# Editing a helical minibinder against a gammaproteobacterial metal-binding protein

The target is a metal-binding protein from Gammaproteobacteria, possibly a single domain of it.

Target sequence: MNIRIKAWIFIGLISSYTTQSMAEVSMTVYKTPSCGCCQKWVDHLTENGIQTNVIALSDLAPIKSKHGVQGRYRSCHTGLVATEYSEGKHYIFEGHIPAKYVEAFLANPPAGAFGLSVPGMPVGSPGMEVGDRLDYYQVLQLNEDGSSSVYAHVNQ

The site is mostly loops. It includes the target's cysteines C35, C37 and C76, a nonpolar stretch formed by M121, V123, M128 and V130, and charged residues such as K40, D59, R72, R74, D132 and R133.

Starting binder, 68 residues: PLSPEEQEFDEIMQQWMDNMLQQAQDLLRDQQNGNRSPSERRADIEHLRRNMRQMQDFMEYRLDRYRQ

The binder meets this site with two helices. All structures and binding effects here are model predictions, and experiments might show something different. Each candidate is built on and compared with the working design, the best so far.

## E5Q, I12L and D44E

This candidate is less likely to bind than the start, by the model. In helix 1, Q5 leaves the target's G131, and L12 keeps M128 but loses V130. In helix 2, E44 drops the hydrogen bond to the target's R72 backbone. The start remains the working design.

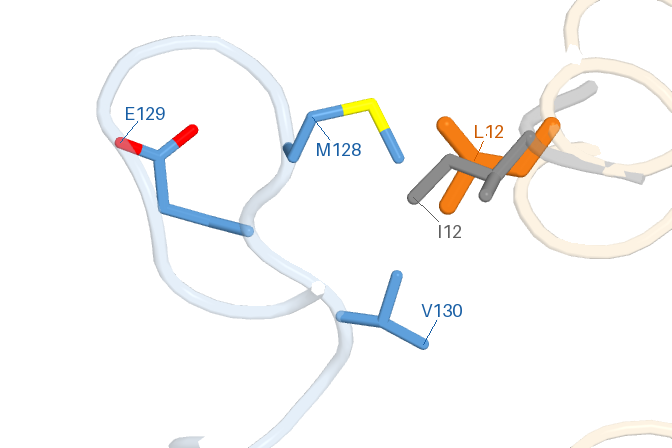
I12L beside target M128, E129 and V130, with the old side chain gray, the new one orange and target residues blue. Dashes in these pictures mark polar contacts in a single prediction; only those that persist from model to model count as bonds in the text.

## E8M, N19L and D44W

These edits are predicted to stabilize the complex. Binder M8 still rests on V130, L19 adds target S75 and G120 to C76 and M121, and W44 trades the R72 hydrogen bond for contact with R74. Greater nonpolar burial may explain the shared gain. All three carry forward.

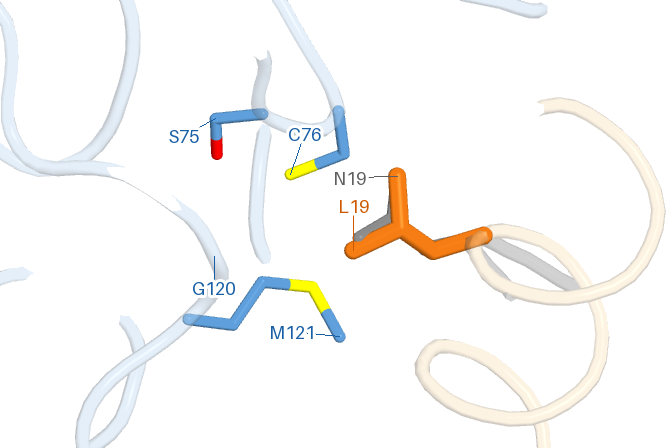
N19L with target S75, C76, G120 and M121.

## Q15D

Alone, Q15D makes the binder more likely to bind, by the model. Glutamine hydrogen-bonds to the target's S34 backbone; aspartate instead bonds to the backbone of G36 and C37. These begin a target helix, where exposed amide groups plausibly welcome a short, negative side chain. D15 joins the working design.

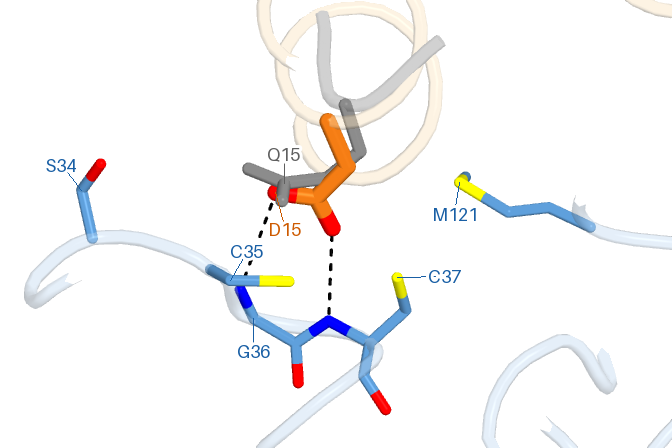
Q15D with target S34, C35, G36, C37 and M121.

## E11M, L19F and W44A

The prediction is a more stable complex. Binder position 11 exchanges a salt bridge with K40 for packing against G36, C37 and K40. The larger F19 ring extends to target R74, which A44 gives up while keeping G71. Broader packing along helix 1 may outweigh the losses. This becomes the working design.

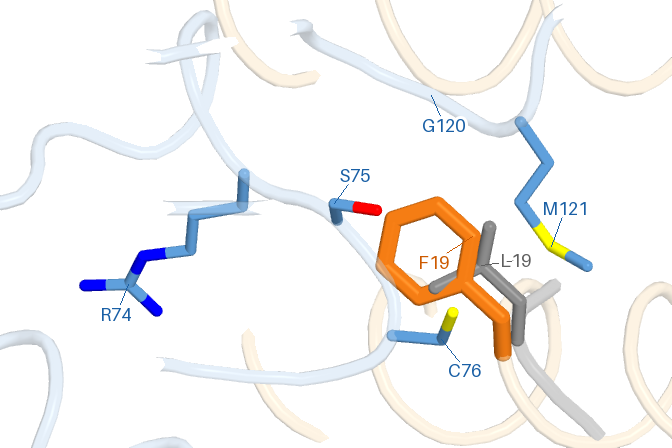
L19F with target R74, S75, C76, G120 and M121.

## Q23L, E40Q and H47A

By the model, binding becomes less likely, so the edits are dropped. Binder positions 23 and 40 have little or no target contact either way. H47, in helix 2, lies against R72 and P119 and hydrogen-bonds to the R74 backbone, whereas alanine only grazes G71 and R72, a probable cost.

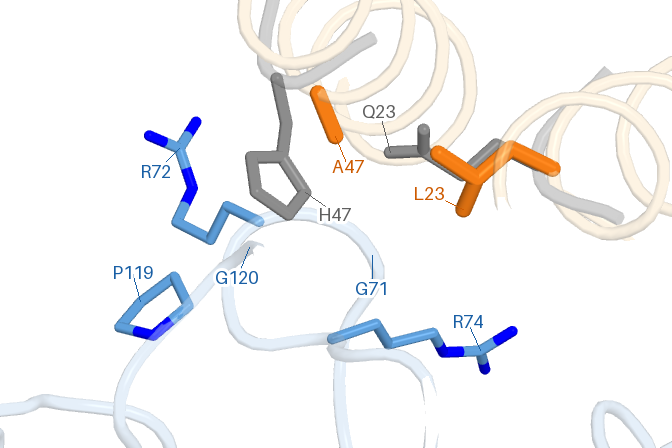
H47A and Q23L with target G71, R72, R74, P119 and G120.

## F9Y, R41N and H47M

This combination is predicted to destabilize the complex strongly and is set aside. Binder Y9 retains V130, and position 41 stays off the target. M47 preserves packing with R72 and P119 but cannot replace histidine's hydrogen bond to R74, which may account for part of the decline.

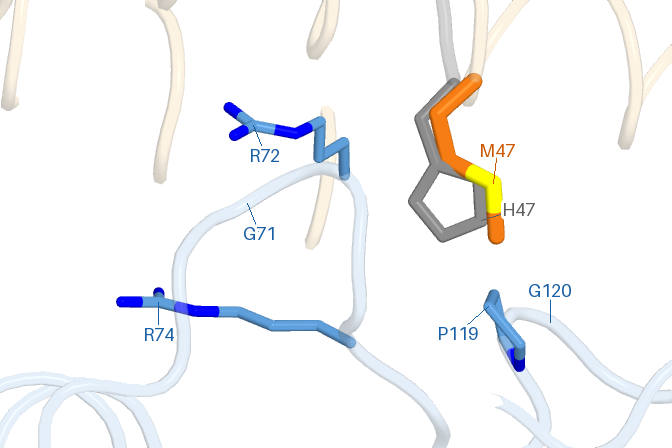
H47M with target G71, R72, R74, P119 and G120.

## F9W, A43N and R65F

The model makes this candidate much less likely to bind. Binder W9 and N43 keep their partners, V130 and R72. Near the end of helix 2, F65 loses arginine's salt bridge to target D132, and binder Y61 loses its hydrogen bond to the D132 backbone. The working design stands.

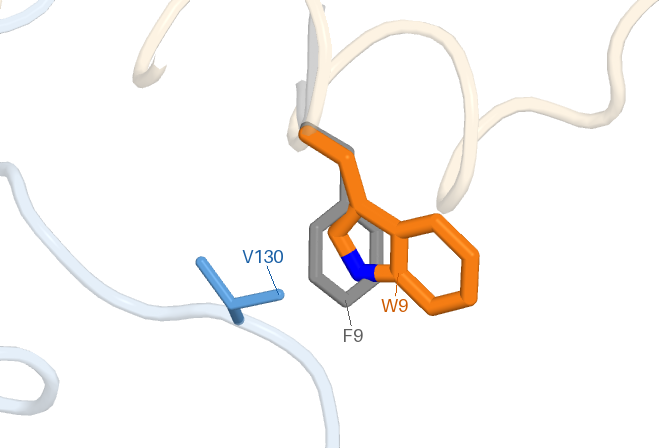
F9W with target V130.

## M11L, L28G and R36A

Predicted stability is about unchanged. Binder L11 holds G36 and C37 but loses K40, and position 28 makes no lasting contact. In the binder's loop, A36 removes a positive charge near target R74, with no net benefit in this combination. None is kept.

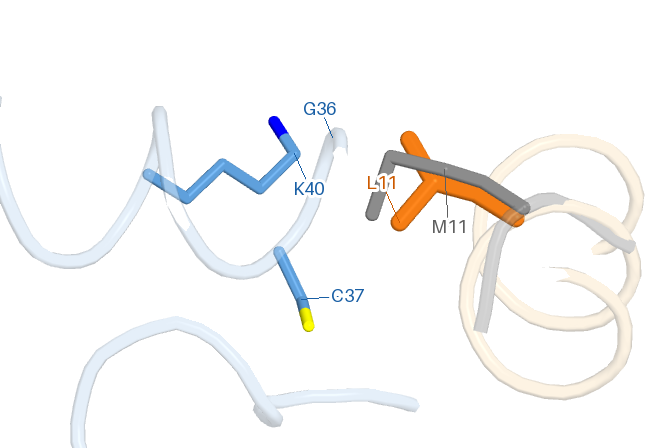
M11L with target G36, C37 and K40.

## I12S, A44Q and D57E

A large destabilization is predicted, and the candidate is discarded. Binder Q44 still meets G71, and E57 retains the R133 salt bridge, though near the negative D135. Small, polar S12 hardly reaches target M128 and V130, probably leaving their greasy surface poorly covered.

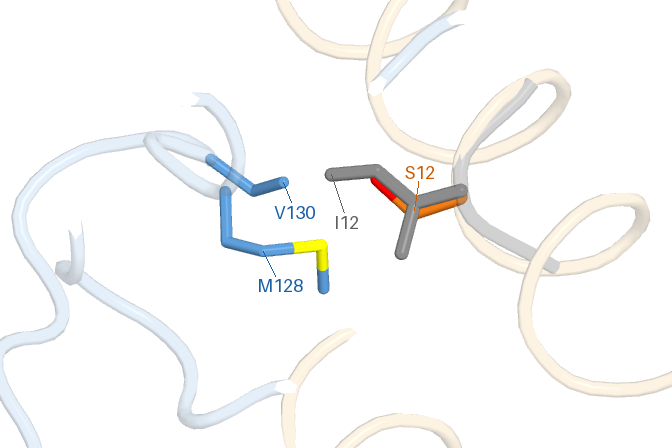
I12S with target M128 and V130.

## I12T, F58L and R65K

Together these are predicted to destabilize the complex. Binder T12, branched like isoleucine, keeps M128 and V130, but L58 reaches V123 without V130. K65 fails to retain the D132 salt bridge despite its charge, perhaps lacking arginine's reach. The working design is unchanged.

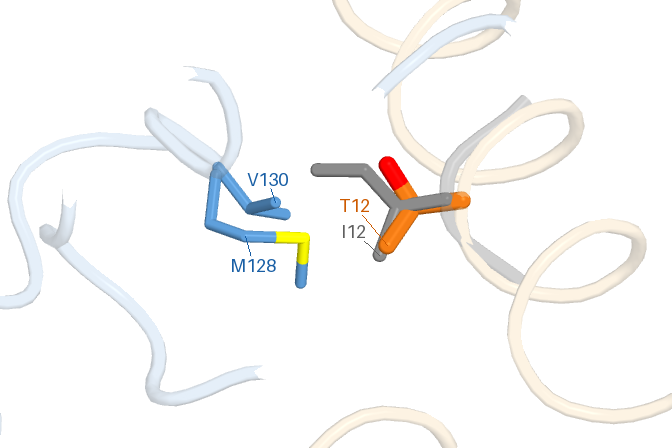
I12T with target M128 and V130.

## E5D, D15T and F58K

Binding is far less likely, by the model, and the edits are left behind. Binder position 5 remains peripheral. T15 gains contact with C76 and M121 but loses the backbone hydrogen bonds to G36 and C37. K58 loses V130 and brings a charge toward nonpolar V123; either edit could be costly.

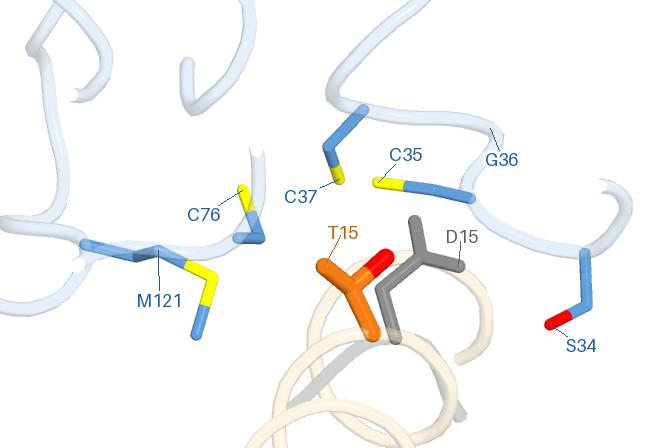
D15T with target S34, C35, G36, C37, C76 and M121.

## D10L, M11Q and Y61W

This candidate is about as likely to bind as the working design, by the model, and does not replace it. Binder position 10 stays clear of the target, Q11 keeps only G36, and W61 retains R133 without the D132 hydrogen bond. The contacts do not explain why these losses cost so little.

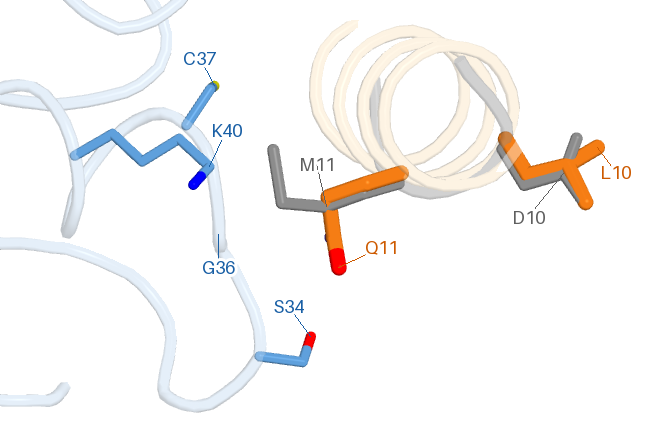
M11Q and D10L with target S34, G36, C37 and K40.

## A43L, N51H and R65L

The complex is predicted to be far less stable. Binder L43 still touches R72, and H51 sits more firmly against M121 than asparagine does. L65 leaves the target, however, and Y61 also releases D132, suggesting that this polar anchor matters. Nothing carries forward.

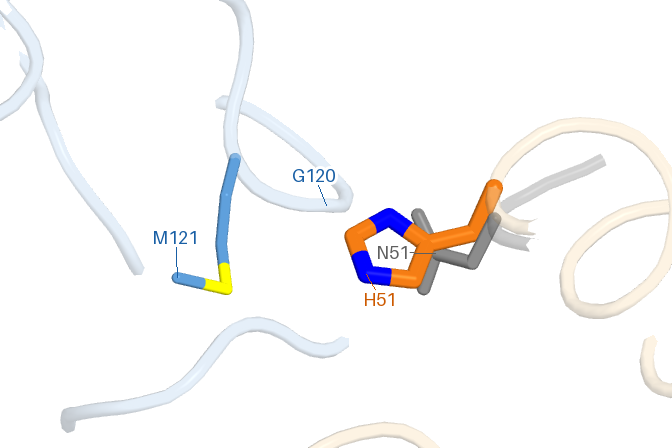
N51H with target G120 and M121.

## D15S, H47Y and R65F

These edits lower the modelled likelihood of binding and are not adopted. Binder S15 keeps the G36 and C37 hydrogen bonds, without the negative charge. Y47 adds G71 contact and a hydrogen bond to the G120 backbone, but F65 forfeits the D132 salt bridge, which may mask any benefit.

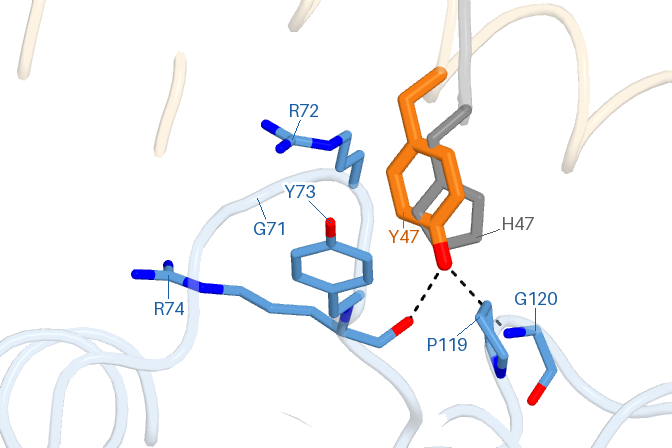
H47Y with target G71, R72, Y73, R74, P119 and G120.

## M8N, A43Q and Y61D

Destabilization is predicted for this set. Each edit gains a polar interaction: binder N8 with the E129 backbone, Q43 with R72 and D61 with R133. These apparently fail to repay the loss of methionine's packing against K40 and V130 and of tyrosine's contacts. The working design stays.

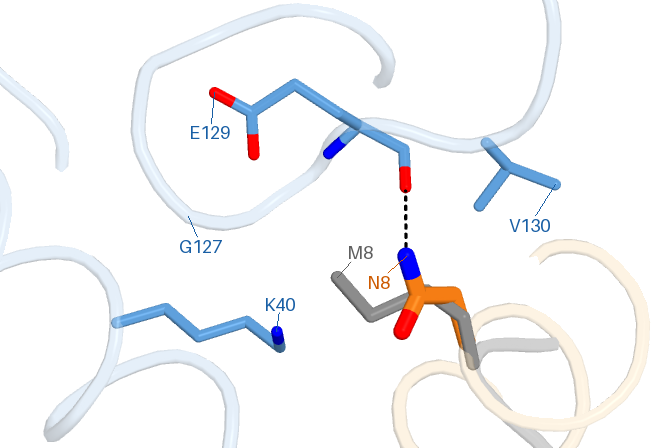
M8N with target K40, G127, E129 and V130.

## F9M, M11A and I12L

This candidate is less likely to bind, by the model, and is not kept. Binder M9 retains V130, but A11 is too short to reach G36, C37 or K40. L12 again loses V130, suggesting that isoleucine's shape fits better.

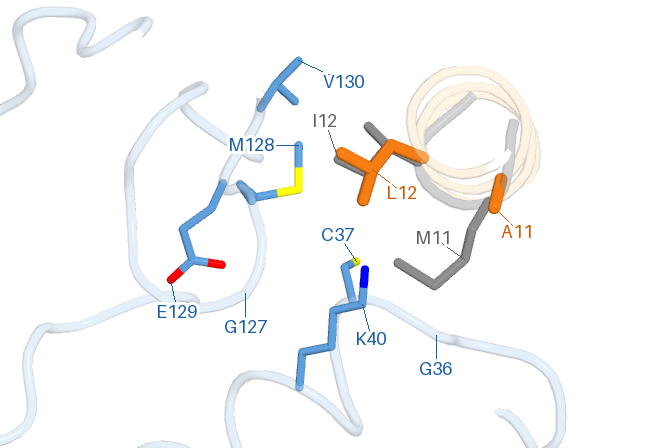
I12L and M11A with target G36, C37, K40, G127, M128, E129 and V130.

## The final design

The best design is the one reached with E11M, L19F and W44A. It differs from the start by E8M, E11M, Q15D, N19F and D44A. By the model it is much more likely to bind, and its predicted interface is confident.

Final sequence: PLSPEEQMFDMIMQDWMDFMLQQAQDLLRDQQNGNRSPSERRAAIEHLRRNMRQMQDFMEYRLDRYRQ

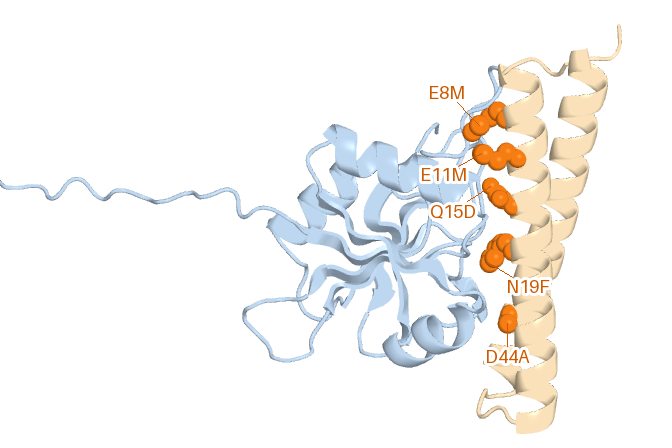
The final complex, with the target pale blue, the binder pale orange and side chains changed from the start as orange spheres.

## What this target wants

The predictions favor a nonpolar binder face of M8, F9, I12, W16 and F58 over the target's M121, V123, M128 and V130, with F19 covering C76 and its neighbours. Binder position 11 seems to need enough length to reach G36, with methionine, leucine and glutamine all tolerated. Aspartate at 15, bonding to the G36 and C37 backbone, is the only edit whose predicted benefit is isolated.

Along helix 2, the predictions favor keeping H47 against the target's R72 and R74, D57 and Y61 beside R133, and R65 paired with D132; alanine suffices at 44. Binder D26 and R29 retain salt bridges to R74 and D59, though neither is varied.

The model disfavors replacing I12 or F58, making position 8 polar, shortening position 11 to alanine, and giving up H47 or R65. Every candidate that replaces F9 also declines, despite keeping V130. These warnings come from grouped edits, so each position's share remains uncertain.